A three-helix minibinder against PhoU

Target, the phosphate transport system regulatory protein PhoU: MQIEIDDRVVQLLALHQLMAVDLRLVLAVSRINNDLERIGDQAVNIAQSAQRILRHPRVKPYVDLPRMSELAEGMVRDALTAVVQRDVEMAQKILRTDDEVDRLRDQMFRELLTYMMGDSAVVFPAFELILVVKNLERIGDHATNIAEDVIYIVAGQDVRHPTVDRR

Starting binder, 63 residues: MDEEEEELLEAFLALFADGIVPKFVRAISEGGSPEDIEEFRKAYEKLKPLRKKWKKARKRARR

The predicted pose of the binder on its target:
Amino acid sequence: MQIEIDDRVVQLLALHQLMAVDLRLVLAVSRINNDLERIGDQAVNIAQSAQRILRHPRVKPYVDLPRMSELAEGMVRDALTAVVQRDVEMAQKILRTDDEVDRLRDQMFRELLTYMMGDSAVVFPAFELILVVKNLERIGDHATNIAEDVIYIVAGQDVRHPTVDRR
Amino acid sequence: MDEEEEELLEAFLALFADGIVPKFVRAISEGGSPEDIEEFRKAYEKLKPLRKKWKKARKRARR
Repeated sequence: MQIEIDDRVVQLLALHQLMAVDLRLVLAVSRINNDLERIGDQAVNIAQSAQRILRHPRVKPYVDLPRMSELAEGMVRDALTAVVQRDVEMAQKILRTDDEVDRLRDQMFRELLTYMMGDSAVVFPAFELILVVKNLERIGDHATNIAEDVIYIVAGQDVRHPTVDRR
Repeated sequence: MDEEEEELLEAFLALFADGIVPKFVRAISEGGSPEDIEEFRKAYEKLKPLRKKWKKARKRARR
């Protein structure tokens, strides 16, 4: 009787520990799936804007757009890799990269608005480029959300392993 | 994560391993050479089935 009760208590404590990790993982995975869906939708929006832009005269200042797109997609790939590997350092790097994406967004918004005001012939393609920039920035934002979820999962894991230093 | 959620994550990783977003942007920046337009079309077509798959799986997961 007492041995069976002691085994049940040990099993209950182990289940509670697993449930806490599983709960954080489940909550994080649900949010990650929402962010991935948003990223996919925004990639589709960028593709649709690209189709519309190609029907119109070119707007000159494309120099920063390829850089911004490489940063945003790299953040997505790094965020997904960080989820799979539980890599907090990669997740923290993503949070820092977002500052450059934000700077490029602001610079390109100003340039495209100025260009539209100077030449009515490019208003429509310049507006579509503004939408591309906005969608790229939103892709980066969702990647930072995923990176924050990775940190949340690992912080709970650190609580469950008391021999690991806490921050 | 259950097996279905892992499959969706891996499918999304594979999608973005090909640099799909930069391919859309390169088509804009380079003025649409035949090769760039074809890469754009291939990338765009990859998004439609995966997007539909994600929405269907999310509805089942919410149950």

The site lay mostly along PhoU's helices, where nonpolar residues such as Leu36, Ala43, Ala47 and Leu80 mingled with the acidic Glu37, Asp41 and Glu73. All three binder helices touched it. Nothing described here was made or assayed, and both the structures and their effects on binding were computed. Each candidate carried one or more swaps in the binder and was compared with the template, the best design up to that point.

Taken on its own, Arg58Phe was predicted to disfavor binding. The binder's Arg58, on helix 3, had formed a salt bridge with PhoU's Glu37, and the variant had no dependable bound structure. A rigid, uncharged ring may have suited that polar spot poorly. The starting design remained the template.

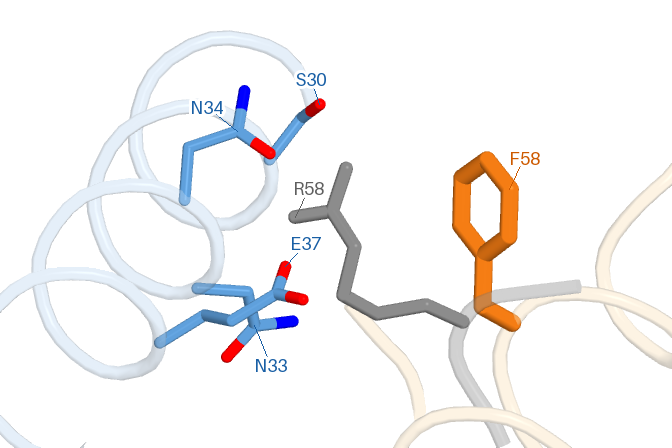
Arg58Phe laid onto the earlier pose near PhoU's Asn33 and Glu37, with the old side chain gray, the new one orange and target residues blue. Here and below, any dashes link polar atoms that lie close in one sampled model; only those that persist from model to model count as bonds in the text.

In terms of predicted binding, Leu47Arg was a step backward from the template and was dropped. The leucine, on helix 3, had rested against PhoU's Ala43 and Val44. With arginine, the binder could not be placed reliably, perhaps because those nonpolar side chains offered nothing to offset a charge.

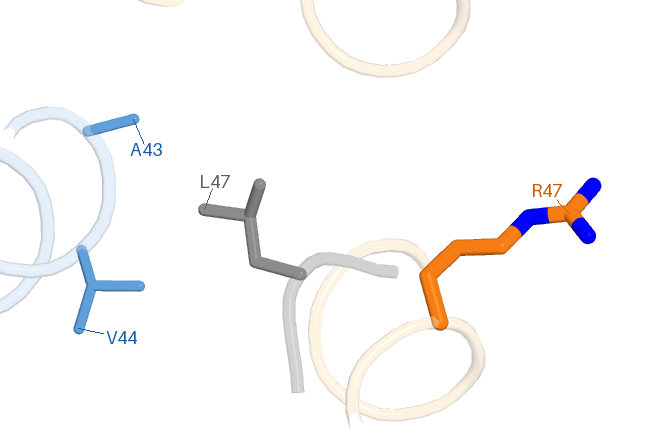
Leu47Arg laid onto the earlier pose beside PhoU's Ala43 and Val44.

With Glu10Arg/Leu47Tyr in place, modelled binding was weaker than for the template, which stood. Glu10, on helix 1, had only grazed the target's Val84, so disturbing Leu47 seemed the likelier cause. The swaps were not separated, however, and the bound arrangement was uncertain.

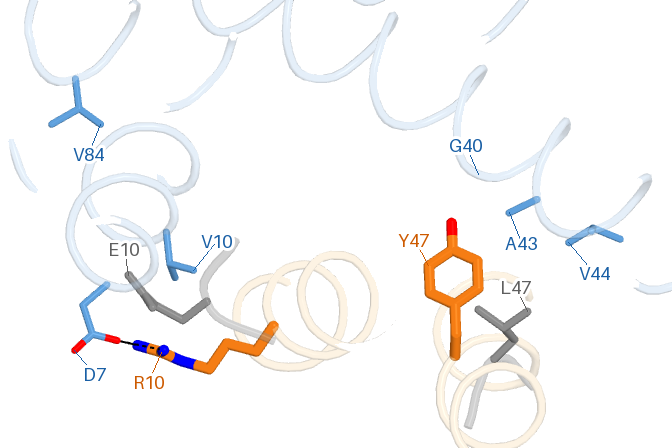
Glu10Arg/Leu47Tyr, with PhoU's Ala43, Val44 and Val84.

The Leu9Ile variant looked like a better binder in the prediction and became the template. On helix 1, the leucine had lain against PhoU's Val84, whereas isoleucine met Leu80 and Val83. Moving the branch point kept the side chain hydrophobic and apparently improved its fit to this nonpolar patch.

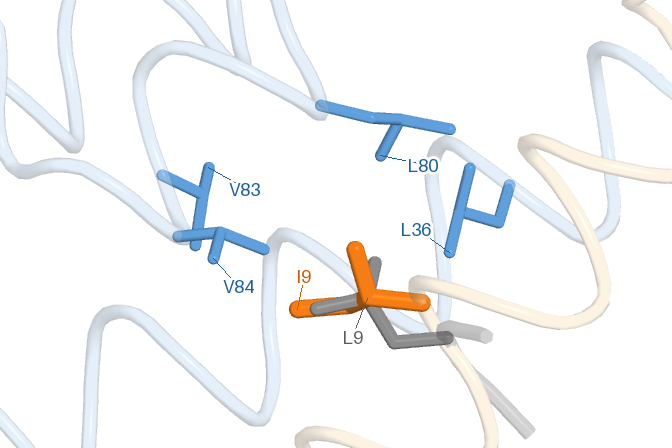
Leu9Ile among PhoU's Leu80, Val83 and Val84.

Arg58Leu was evaluated next, and the resulting binder was predicted to be about as tight as the template, which was retained. In that template the binder's Arg58 no longer paired with PhoU's Glu37 and merely brushed the target's Val29 and Ser30, so there was presumably little to lose. Leucine settled against PhoU's Val26 and Ser30, and the binder's Arg51 gained a hydrogen bond to the target's Asn33.

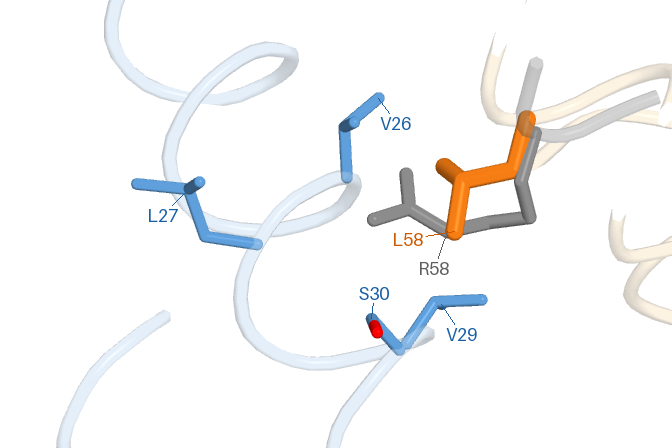
Arg58Leu near PhoU's Val26, Val29 and Ser30.

Taken together, Ser29Val/Gly31His/Arg51His/Arg58Leu was predicted to favor binding strongly, and it became the template. The binder's Ser29, on helix 2, and Gly31, in the following loop, had scarcely reached the target. Valine now leaned on PhoU's Tyr62 and Pro66 and made a backbone hydrogen bond to the target's Arg58. His31 lay against PhoU's Leu54, Pro57 and Arg58 and bonded to the backbone of its His56.

On helix 3, position 51 exchanged a salt bridge with PhoU's Glu37 for hydrogen bonds to Asp41 and packing against Gly40 and Val44. The binder's Leu58 covered Glu37, and its Lys55 gained a salt bridge with Asp41. Engaging the target's loop plausibly helped, but the whole binder shifted, shedding some contacts on helices 1 and 2, and no single swap could be credited.

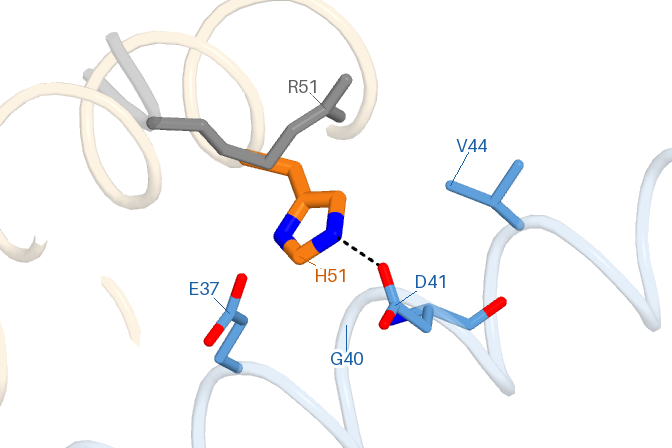
Arg51His beside PhoU's Glu37, Gly40, Asp41 and Val44, with the old binder laid onto the new pose.

In terms of computed binding, Phe16Leu/Phe40Leu was a long step backward and was discarded. Phe16, on helix 1, had spanned PhoU's Ile39, Glu73 and Val76, but leucine reached only Val76. Phe40, on helix 3, had covered the target's Ala47, Ala50 and Gln51, and its replacement kept only Ala47. The smaller side chains probably left space unfilled at one or both sites.

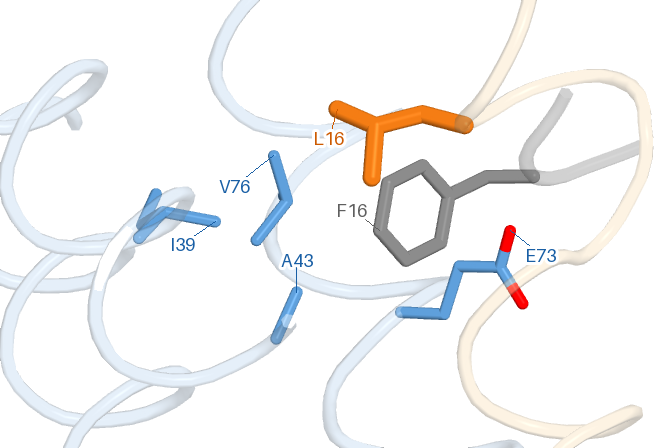
Phe16Leu, with PhoU's Ile39, Glu73 and Val76.

With Ile28Gln/Lys55Tyr in place, predicted binding was far weaker, and the template was kept. Ile28, on helix 2, had nestled among PhoU's Ala50, Ile53 and Tyr62, while Lys55 had touched its Glu37 and paired with Asp41. No credible complex emerged. Either a polar amide in a hydrophobic niche or the loss of a positive charge could have been responsible.

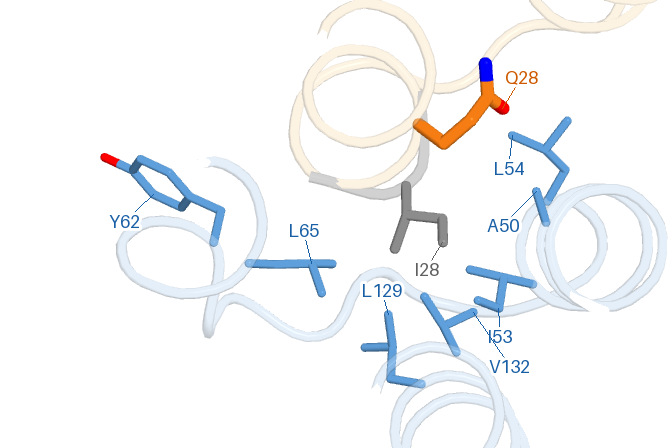
Ile28Gln among PhoU's Ala50, Ile53 and Tyr62.

The Ala27Lys/Leu58Ile variant looked like a much worse binder in the model and was set aside. Ala27, on helix 2, had hardly touched PhoU's Leu54, and Leu58 had rested on the target's Glu37. The variant's placement was unreliable, and those modest contacts did not explain so large a loss.

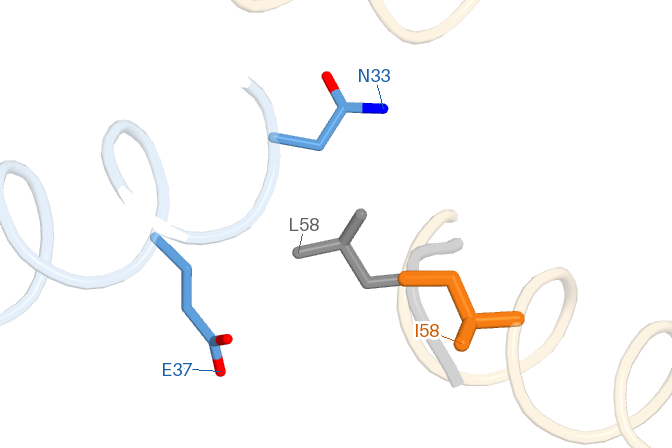
Leu58Ile laid onto the earlier pose near PhoU's Asn33 and Glu37.

The next candidate was Val29Tyr/Phe40Met, predicted to be a far looser binder and not adopted. Tyrosine preserved the valine's contacts, added PhoU's Leu65 and bonded to the backbone of its Tyr62. Methionine, however, abandoned the target's Ala47, Ala50 and Gln51 for Ala43, and the binder's Glu30 lost a backbone hydrogen bond to PhoU's Arg58. Both candidates lacking Phe40 had fared badly, suggesting that its ring mattered, though neither isolated it.

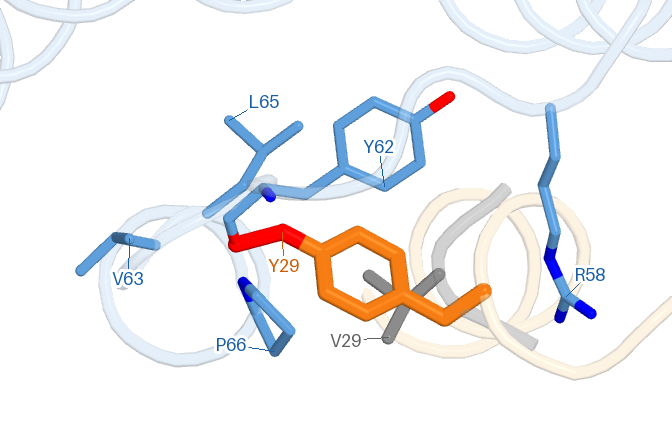
Val29Tyr beside PhoU's Arg58, Tyr62, Leu65 and Pro66.

As a pair, Leu13Arg/Pro22Ser appeared to favor binding in the prediction and was carried forward. On helix 1, arginine kept the leucine's contact with PhoU's Leu80 and extended to Thr81, as its long aliphatic stem allowed. On helix 2, proline had lain against the target's Glu70 and Glu73, whereas serine bonded to Glu73 through both backbone and side chain. Supplying donors that proline lacks may have helped, although the binder's Gly19 lost its own bond to that glutamate and the swaps were not assessed separately.

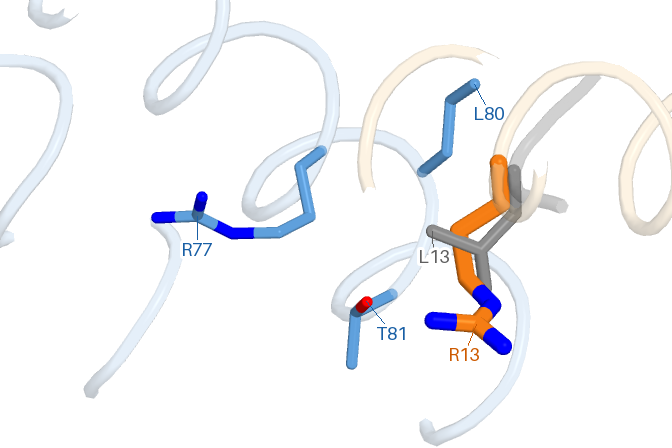
Leu13Arg, with PhoU's Arg77, Leu80 and Thr81.

For predicted binding, Phe24Ile/Leu58Gln was a step down, and the template stayed. Position 24, on helix 2, still met PhoU's Ile46 and Ala47, and position 58 still met its Asn33 and Glu37. The contacts therefore gave no clear explanation, though isoleucine may have fitted less well than the flat ring.

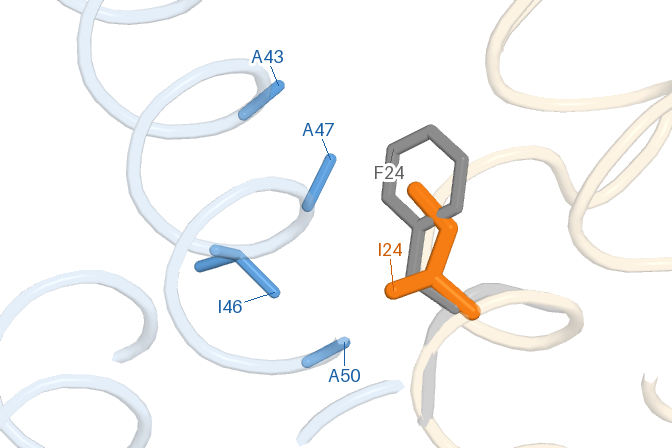
Phe24Ile against PhoU's Ile46 and Ala47.

With Ser22Thr/Phe24Trp in place, computed binding was weaker, and the pair was not kept. Threonine retained the bonds to PhoU's Glu73 and added bonds to Ser69, but tryptophan left the target's Ile46 for Ala43 while keeping Ala47. The binder shifted, and its Phe40 came off PhoU's Ala47. The added bulk may have displaced neighboring side chains.

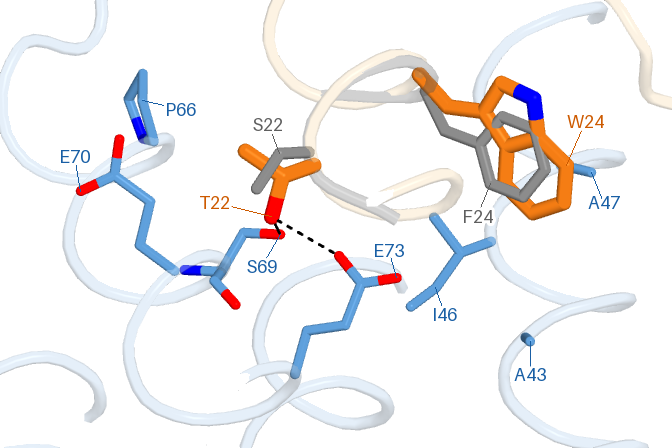
Ser22Thr/Phe24Trp, with PhoU's Ala43, Ile46, Ala47, Ser69 and Glu73.

The Ile9Met/His51Asn variant was modelled as a better binder and took over as the template. Flexible methionine held on to PhoU's Leu80 and also reached Leu36, extending the hydrophobic contact. Asparagine kept the target's Gly40 and a hydrogen bond to Asp41, but gave up histidine's packing on Glu37 and Asp41 and its bond to the Asp41 backbone. This comparison alone could not divide the benefit between them.

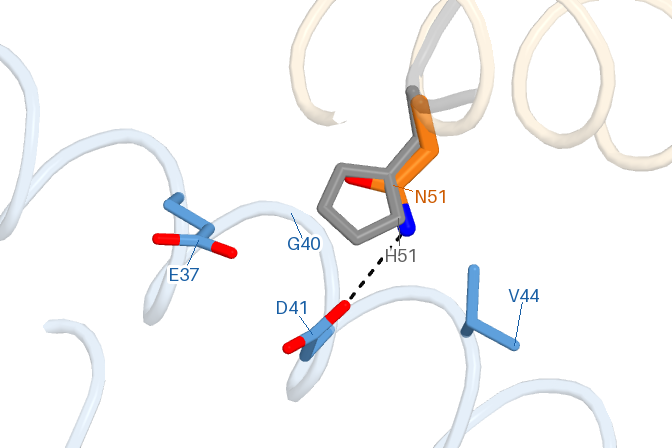
His51Asn beside PhoU's Glu37, Gly40 and Asp41.

Val21Pro/Ser22Glu/Ala27Ser/Leu58Pro came next, and the resulting binder was predicted to be far looser, leaving the template unchanged. The binder's Val21 and Ser22 had both hydrogen-bonded to PhoU's Glu73, Ala27 had been peripheral, and Leu58 had lain on the target's Asn33 and Glu37. No convincing bound structure was obtained. Proline cannot donate a backbone hydrogen bond and can disrupt helices, while glutamate would probably have repelled Glu73, so several causes were plausible.

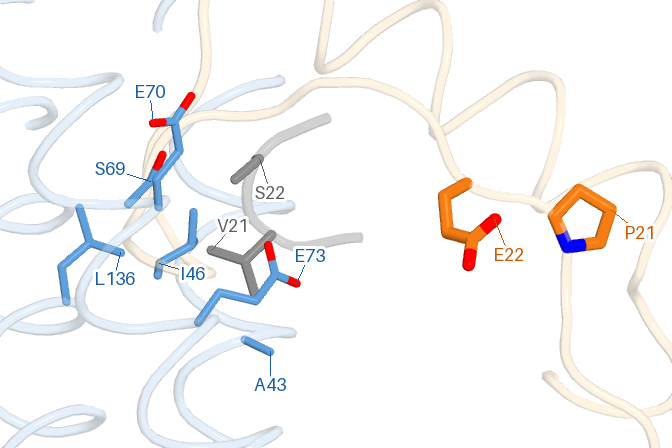
Val21Pro/Ser22Glu laid onto the earlier pose near PhoU's Ser69, Glu70 and Glu73.

Taken together, Glu6Arg/Asn51His was predicted to disfavor binding and was dropped. Position 6, on helix 1, had no lasting contact with the target before or after. Histidine regained its broader contacts with PhoU's Glu37 and Asp41, but the binder's Met1, Phe12 and Arg13 lost their hold on the target's Val29, Leu36 and Thr81, respectively.

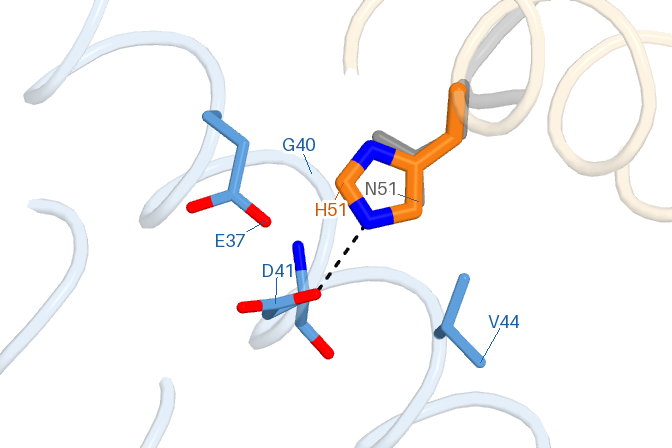
Asn51His from the Glu6Arg/Asn51His candidate, with PhoU's Glu37, Gly40 and Asp41.

In terms of predicted binding, Glu5Asn was neither a gain nor a loss, and the template stood. Both side chains, on helix 1, only skimmed PhoU's Asn33, so the charge there apparently mattered little.

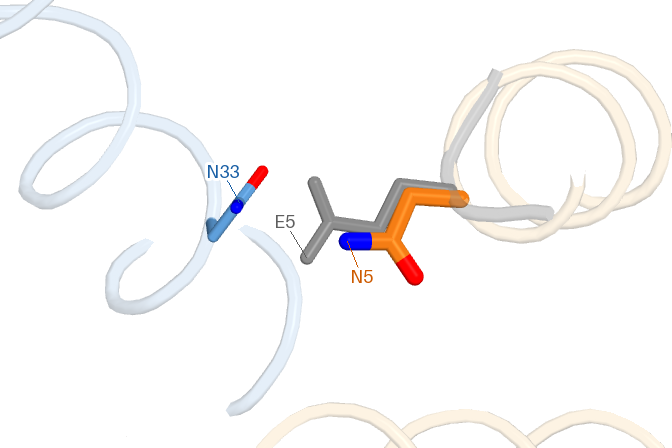
Glu5Asn near PhoU's Asn33.

With Glu10Val/Asn51His in place, binding was expected to be weaker, and the template was again retained. Neither residue at position 10 steadily engaged the target. Histidine made the same contacts as before, while the binder's Arg62 lost its salt bridge with PhoU's Glu37.

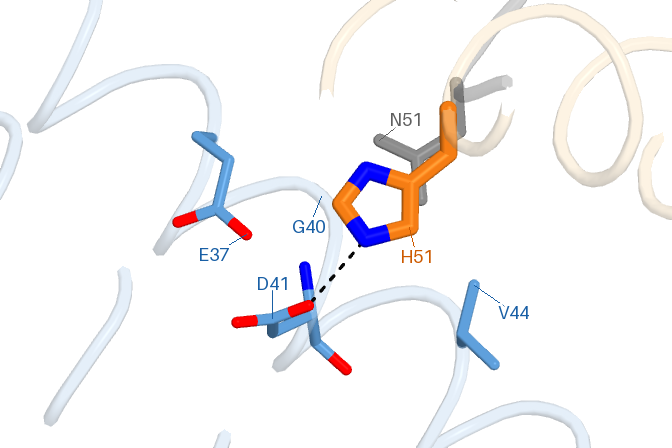
Asn51His from the Glu10Val/Asn51His candidate, with PhoU's Glu37, Gly40 and Asp41.

The Asn51His variant looked like a worse binder in the prediction and was not adopted. Histidine again touched more of the target than asparagine did, and the binder's Phe12 gained PhoU's Gly40 while its Arg13 lost Thr81. This isolated swap showed that asparagine was preferred in this template and could account for the two paired setbacks. The contacts did not reveal why, though the smaller amide may have sat more easily beside PhoU's Asp41.

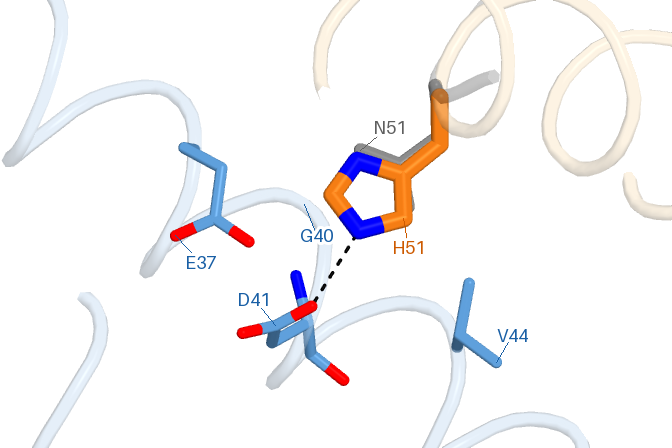
Asn51His alone, with PhoU's Glu37, Gly40, Asp41 and Val44.

The best design overall carried Leu9Met/Leu13Arg/Pro22Ser/Ser29Val/Gly31His/Arg51Asn/Arg58Leu. It was predicted to bind far better than the starting design, with a confidently modelled interface.

Its sequence: MDEEEEELMEAFRALFADGIVSKFVRAIVEHGSPEDIEEFRKAYEKLKPLNKKWKKALKRARR

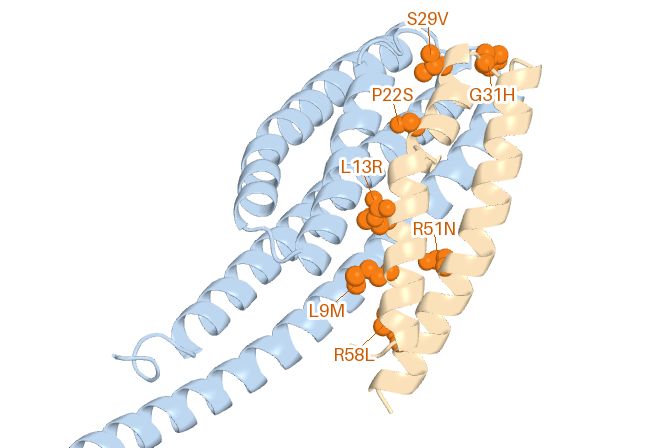
The final complex, with PhoU pale blue, the binder pale orange and side chains that differ from the start as orange spheres.

The predictions favored a binder that covered PhoU's nonpolar surface with well-fitted hydrophobic side chains: methionine at 9 against Leu36 and Leu80, phenylalanine at 16 over Ile39 and Val76, phenylalanines at 24 and 40 around Ala47, isoleucine at 28 beside Ile53, and leucine at 47 on Ala43 and Val44. Around that core, they favored arginine at 13 reaching the target's Thr81, backbone donors at 20 to 22 and a serine hydroxyl facing Glu73, and valine at 29 with histidine at 31 along the target's loop. PhoU's Asp41 and Glu37 were served by asparagine at 51, positive charges at 55 and 62, and leucine at 58. Many of these preferences rested on grouped swaps or modelled contacts alone.

The predictions argued against arginine at 47, phenylalanine at 58 and histidine in place of Asn51. Less directly, they discouraged replacing the interface phenylalanines, making position 28 polar, and putting proline or an acid opposite PhoU's Glu73. Added contacts alone were no assurance of tighter predicted binding.